The target is an EndoU domain-containing protein from Bacillus, possibly a single domain of it.

Target sequence: MECTPIVRHIINNWGAFFPKDWNRVQVVDSIKEAYTNRVQIAPNKYVGQTSSGFKVEMIIENGEITTAYPKYTRR

Starting minibinder: SIIAELERLLEAAKGSPDAADIVQNHIDGAKNYRDDPEMQRKIAMFALGALASLLKSKKLIAAHEEVMNGGSIKELFKLVYDKLKNQ

Predicted structure:
């Protein structure tokens, strides 16, 4: 996983979207899983399903994830 | 408030479905933390970083880093708003 400042922030603060019981390994594994399963939804935006039951959206430039976040389901 | 700033960004982003989707997602997330401004701020930082990356703007990416290092999130909101508005 590329260690840009944005990616580092994502890994360190992933718990803002969920209860704060995820460690950094679980976060990285979830992002890797979503990357493996990714489907393009826009020119630089992808979504991937995880085994945890949520989707991760990713911005990918030149084969590198520049940011990622979980997708909330409205309602 | 953070949620109000995100909703203002959503209005600027309505001309760009990809950006609007990012902003709406983080509005939904921030509303889970209506009584936790620090958590709302963290969620907003995710949204602003995602928008900086989506827009491929080195200026916005650098500004995002400045906020992570103690700079003004309000200024970052303004910069992202202006970028979205001028698209």

All structures and changes in binding described here are computed, not measured.

## Design 1: Asn25→Asp

Binder Asn25, in helix 2, hydrogen-bonds to the backbone of target Pro70 and Tyr72 and rests against Lys71. Does Asn25→Asp make the binder less sticky?

Result: Yes, it is predicted to be less sticky, and no reliable bound arrangement emerges. Aspartate lacks the amide NH₂ that can donate to backbone carbonyls, which probably explains the loss.

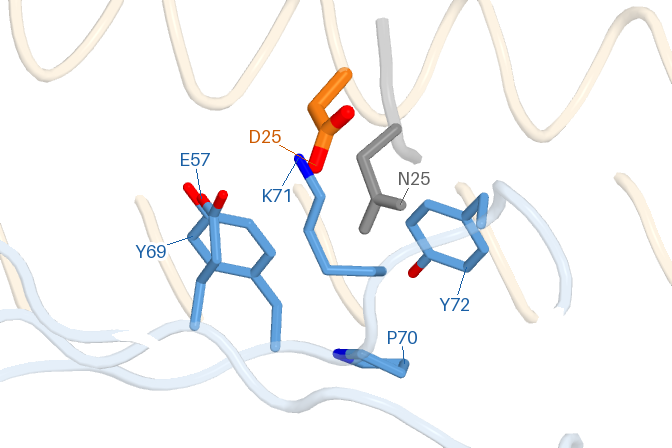
Asn25→Asp near target Pro70, Lys71 and Tyr72, with the old side chain gray, the new one orange and target residues blue. Here and below, any dashes link polar atoms that lie close in one sampled model; the text follows the consensus of the predictions, so the two can differ.

## Design 2: Phe46→Tyr

Binder Phe46, in helix 3, lies against target His9, Ile10, Asn13, Trp14 and Phe17. Is Phe46→Tyr harmful or helpful to the complex?

Result: Neither; it is predicted to be roughly neutral. Tyrosine keeps His9, Ile10 and Phe17 but gives up Asn13 and Trp14, and some packing elsewhere disappears. The added hydroxyl seems to offer no advantage, so phenylalanine stays.

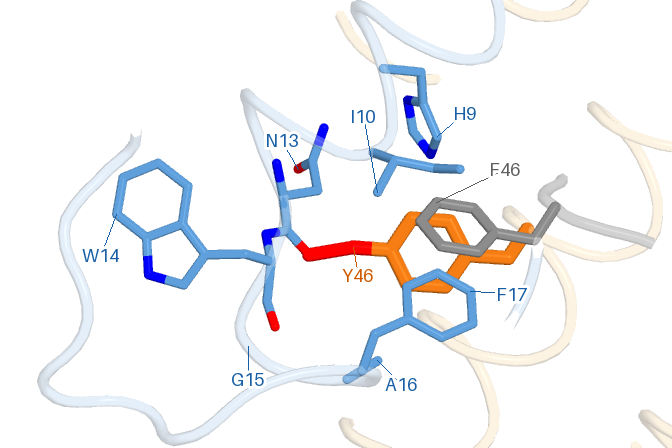
Phe46→Tyr beside target His9, Ile10, Asn13, Trp14 and Phe17.

## Design 3: Gly29→Ala

Binder Gly29, in helix 2, only grazes target Tyr72. What is the verdict on Gly29→Ala?

Result: Detrimental, by prediction. The binder no longer has a dependable placement on the target. Alanine usually favors helices, but here even a methyl group may obstruct a close approach to Tyr72.

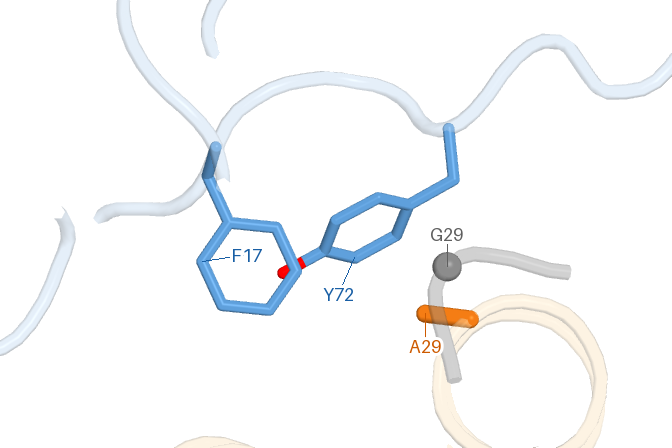
Gly29→Ala with target Phe17 and Tyr72.

## Design 4: Asp18→His

Binder Asp18, in a loop, has a backbone hydrogen bond with target Lys45. Is binding lost with Asp18→His?

Result: No, a large gain is predicted, and this becomes the best design so far. His18 hydrogen-bonds to the backbone of target Pro43 and packs against Ile59. The binder shifts, bringing its His26 onto target Tyr72 and its Asn32 onto Arg75. Binder Asp21 leaves both the like-charged target Glu57 and its salt bridge with Lys71. A ring that can both pack and donate a hydrogen bond plausibly anchors this new position.

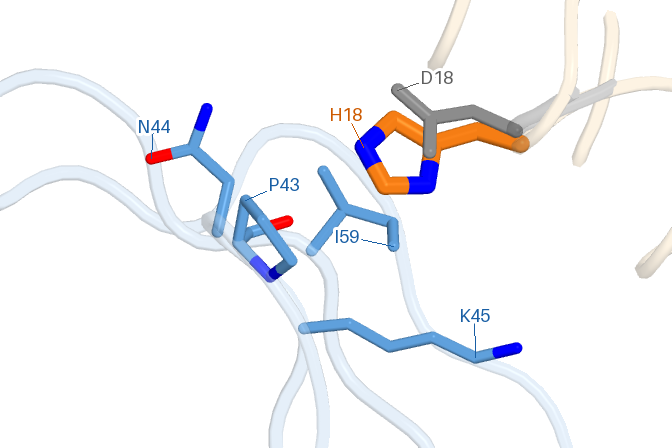
Asp18→His near target Pro43, Lys45 and Ile59, with the old binder laid onto the new pose.

## Design 5: Leu54→Lys

Binder Leu54, in helix 3, touches target Ile59 and Thr67. If Leu54→Lys were made, would binding suffer?

Result: No, it is expected to hold steady. Lysine keeps Thr67, forms a salt bridge with target Glu61 and makes a backbone hydrogen bond with Thr66, but loses Ile59. The polar gains may simply offset the lost hydrophobic contact. Leucine stays.

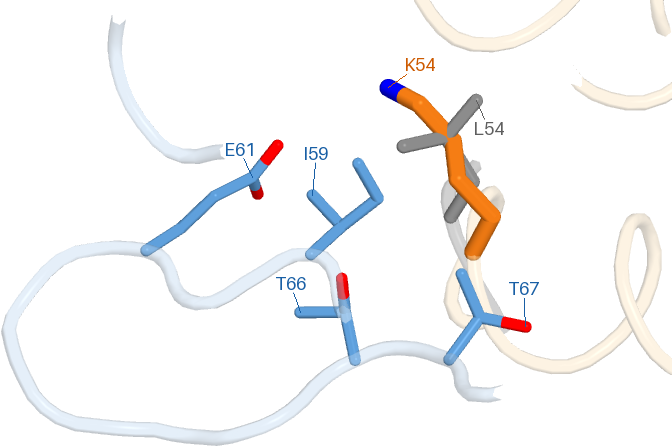
Leu54→Lys among target Ile59, Glu61, Thr66 and Thr67.

## Design 6: His18→Glu

Binder His18 links its loop to the target's Pro43 backbone and Ile59. Does His18→Glu weaken the binder's grip?

Result: Yes, the predicted grip is far weaker. Glutamate finds no lasting partner, the binder shifts, and its Asp21 again sits near target Glu57. Like the original aspartate, glutamate has neither a ring nor a side-chain donor, which supports the idea that these features matter here.

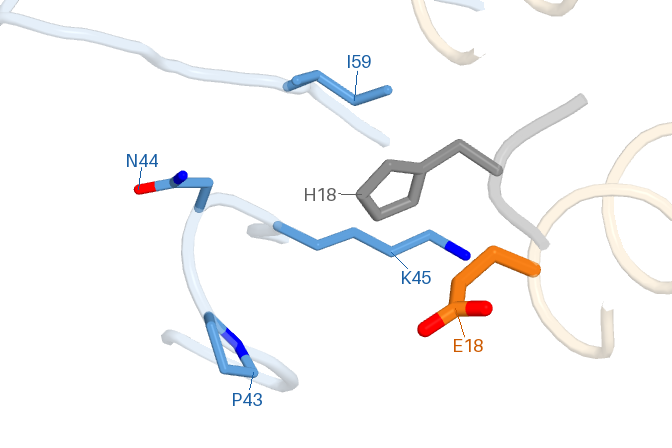
His18→Glu near target Pro43, Lys45 and Ile59.

## Design 7: Lys56→Tyr

Binder Lys56, in a loop, forms a salt bridge with target Glu61. Does Lys56→Tyr hurt or help the complex?

Result: Neither; computed binding is about the same. Tyrosine leans on target Thr66 instead, while binder His18 loses its hydrogen bond to Pro43. The salt bridge appears dispensable, but the exchange brings no gain and is not kept.

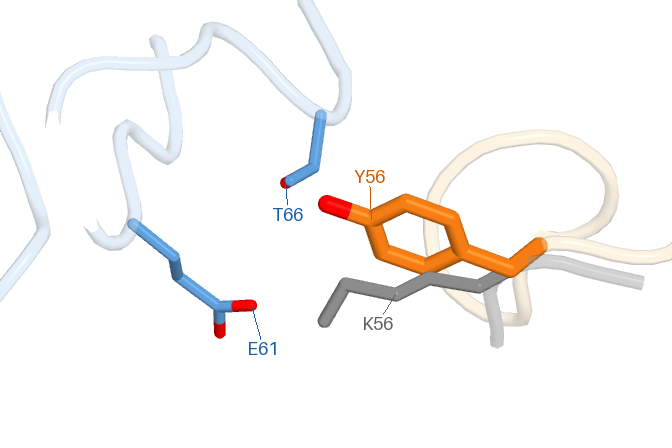
Lys56→Tyr beside target Glu61 and Thr66.

## Design 8: Ala50→Tyr

Binder Ala50, in helix 3, makes a backbone hydrogen bond with target Thr67 and nestles against Tyr69. How is Ala50→Tyr judged?

Result: Strongly detrimental to predicted binding, with no trustworthy model of the complex. Where the backbone comes this close to the target strand, there is probably no room for an aromatic ring.

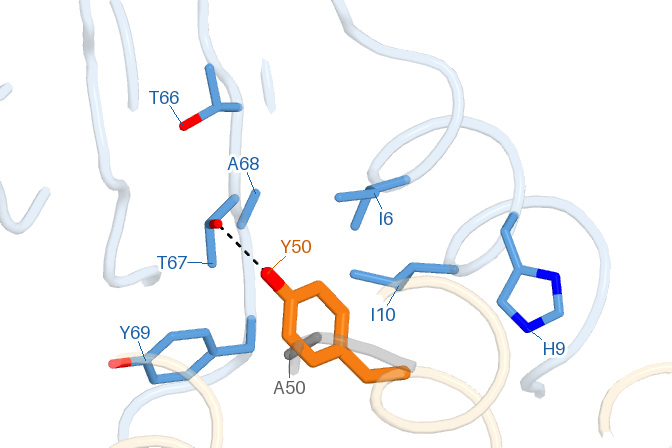
Ala50→Tyr with target Thr67, Ala68 and Tyr69.

## Design 9: Asp21→Arg

Binder Asp21, in helix 2, forms a salt bridge with target Lys45. Is binding lost with Asp21→Arg?

Result: Yes, predicted binding declines sharply, and the binder's position becomes uncertain. Reversing the charge likely turns attraction into repulsion, with a longer side chain to accommodate as well.

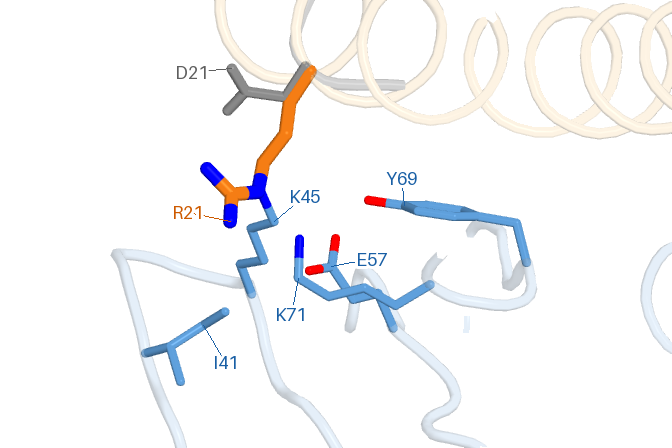
Asp21→Arg near target Lys45, Glu57 and Lys71, with the variant laid onto the earlier design's pose.

## Design 10: Ser53→Gln

Binder Ser53, in helix 3, sits against target Thr67. Would binding suffer with Ser53→Gln?

Result: No, it is predicted to hold steady. Glutamine reaches target Pro5 and Ile6 instead, and binder Met68 picks up Asn12 and Asn13. The longer side chain seems to trade one surface for another, and serine stays.

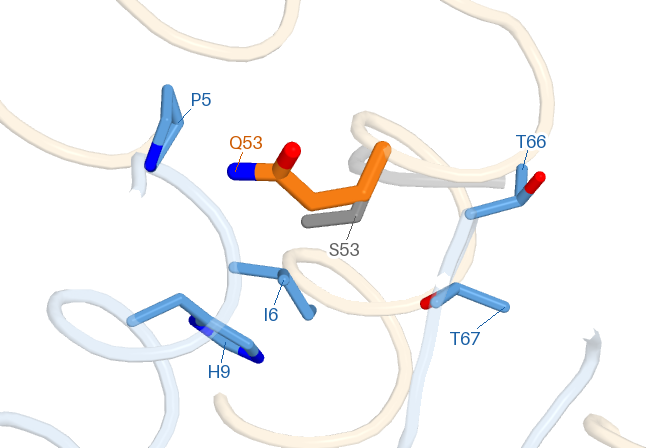
Ser53→Gln among target Pro5, Ile6 and Thr67.

## Design 11: Lys42→Arg

Binder Lys42, in helix 3, makes only glancing contact with target Ala16. Is the Lys42→Arg variant less sticky?

Result: No, it is modelled as about equally sticky. Arginine packs against target Phe17 and hydrogen-bonds to its backbone. These added contacts do not explain the flat outcome, and lysine is retained.

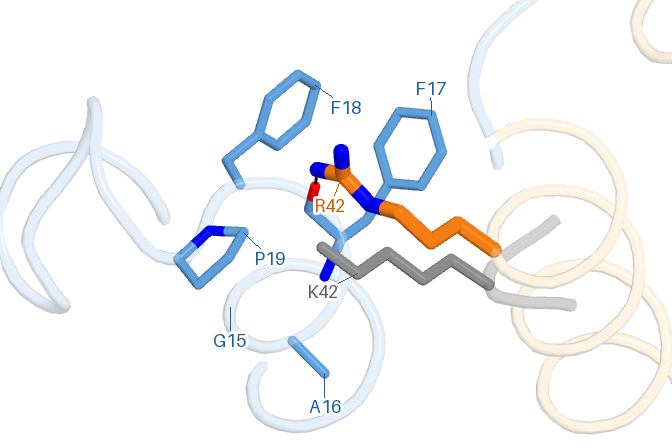
Lys42→Arg beside target Ala16 and Phe17.

## Design 12: Ile43→Gly

Binder Ile43, in helix 3, presses against target Tyr72. Is Ile43→Gly harmful or helpful?

Result: Very harmful in the prediction, which yields no convincing complex. Glycine removes the hydrophobic surface that meets Tyr72 and may also loosen the helix; either could be responsible.

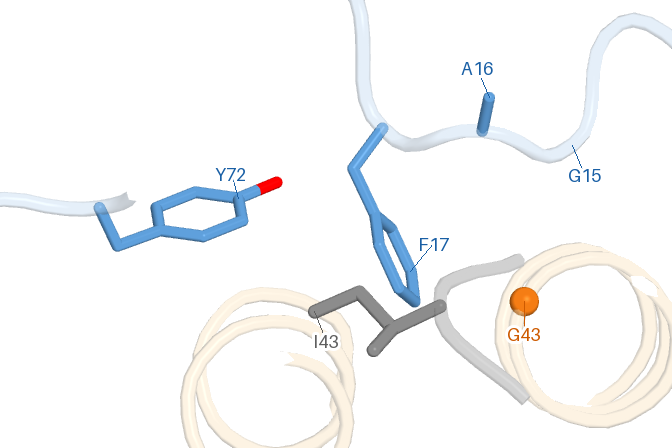
Ile43→Gly with target Phe17 and Tyr72.

## Design 13: Phe46→Met

In the best design so far, binder Phe46 contacts target Asn13, Trp14, Tyr69 and Pro70. What is the verdict on Phe46→Met?

Result: Beneficial, as computed, and it is carried forward with His18. Methionine keeps those partners, adds target Phe17 and makes a backbone hydrogen bond with Asn13. Binder Ser53 and His64 also gain hydrogen bonds to target His9. A flexible hydrophobic chain may fit between the target's helix and strand better than a rigid ring.

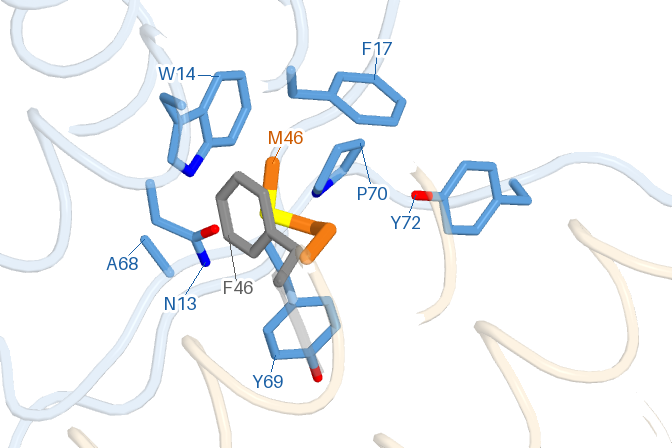
Phe46→Met among target Asn13, Trp14, Phe17, Tyr69 and Pro70.

## Design 14: Ile61→Met

Binder Ile61, in helix 4, rests on target His9. Is binding lost with Ile61→Met?

Result: No, predicted binding improves, making this the best design so far. Methionine touches target Ile6 as well as His9, probably thanks to its longer reach. Nearby hydrogen bonds rearrange: binder Ser53 and His64 lose theirs to His9, binder Gly49 gains one through its backbone, and Ser53 now bonds to target Thr67 and the Thr66 backbone.

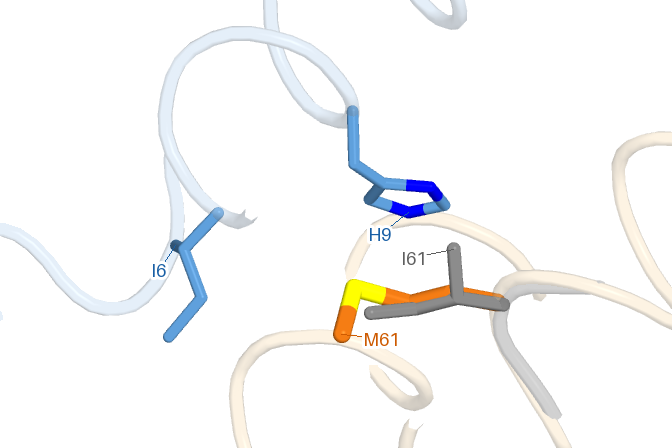
Ile61→Met beside target Ile6 and His9.

## Design 15: Ala50→Val

Binder Ala50 still lies against target Tyr69, its backbone bonded to Thr67. If Ala50→Val were made, would binding suffer?

Result: Yes, it is predicted to suffer greatly. Valine keeps both contacts and adds packing on Thr67, but binder Met46 loses target Tyr69. Taken with the tyrosine replacement, this suggests a space so tight that even modest branching disturbs the neighbors.

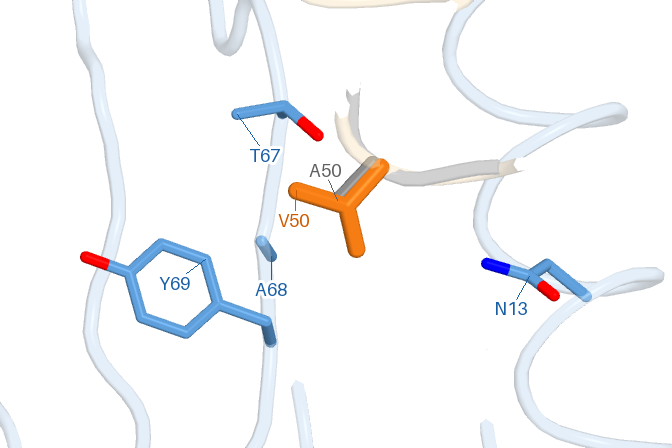
Ala50→Val against target Thr67, Ala68 and Tyr69.

## Design 16: Ala52→Val

Binder Ala52, in helix 3, just brushes target His9. Does Ala52→Val make the binder less sticky?

Result: No, predicted stickiness is about equal. Valine packs against His9, and binder His64 regains its hydrogen bond there, but those made by binder Gly49 and Ser53 disappear. Gains and losses seem to cancel, so alanine stays.

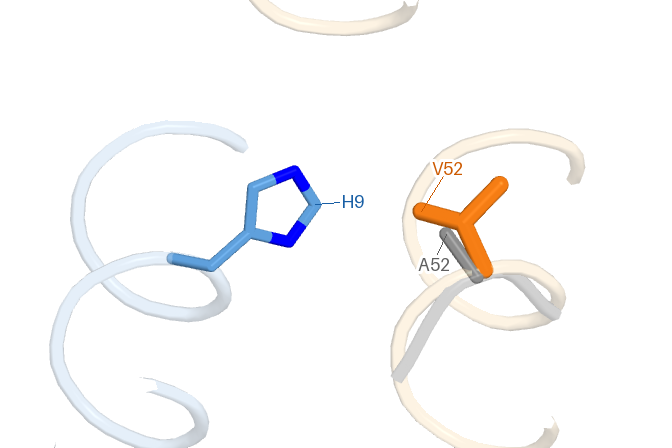
Ala52→Val beside target His9.

## The best design overall

Design 14 is the best overall, carrying Asp18→His, Phe46→Met and Ile61→Met. Its interface is modelled with confidence, and its predicted binding is far better than the starting design's.

Final sequence: SIIAELERLLEAAKGSPHAADIVQNHIDGAKNYRDDPEMQRKIAMMALGALASLLKSKKLMAAHEEVMNGGSIKELFKLVYDKLKNQ

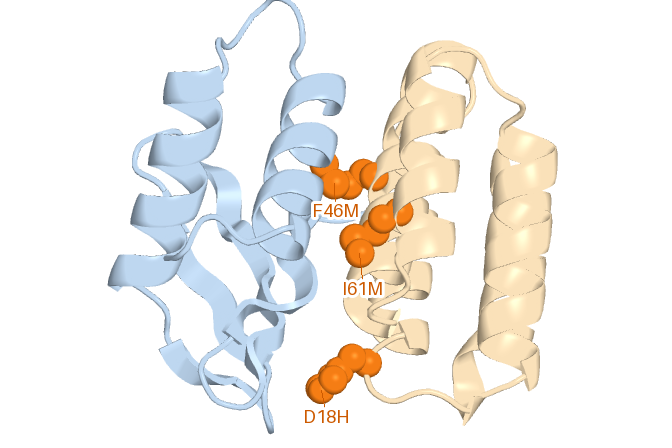
The whole final complex, with the target pale blue, the binder pale orange and the side chains that differ from the start as orange spheres.

## What this target wants

Near the target's Pro43, Lys45 and Ile59, the predictions favor histidine over an acidic residue at binder position 18, and an aspartate at 21 to pair with Lys45. Along the target's Tyr69 to Tyr72, they favor a hydrogen-bond-donating amide at binder position 25, glycine at 29, a hydrophobic side chain at 43 and a small alanine at 50. Against the target's helical face, flexible methionines do best among the residues tried: at binder position 46 for Asn13, Trp14 and Phe17, and at 61 for Ile6 and His9.

Binder positions 42, 52, 53, 54 and 56 each tolerate the replacement tried, but their new contacts bring no predicted gain. The predictions argue against acids at 18 or 25, a positive charge at 21, added bulk at 29 or 50, and stripping the side chain from 43.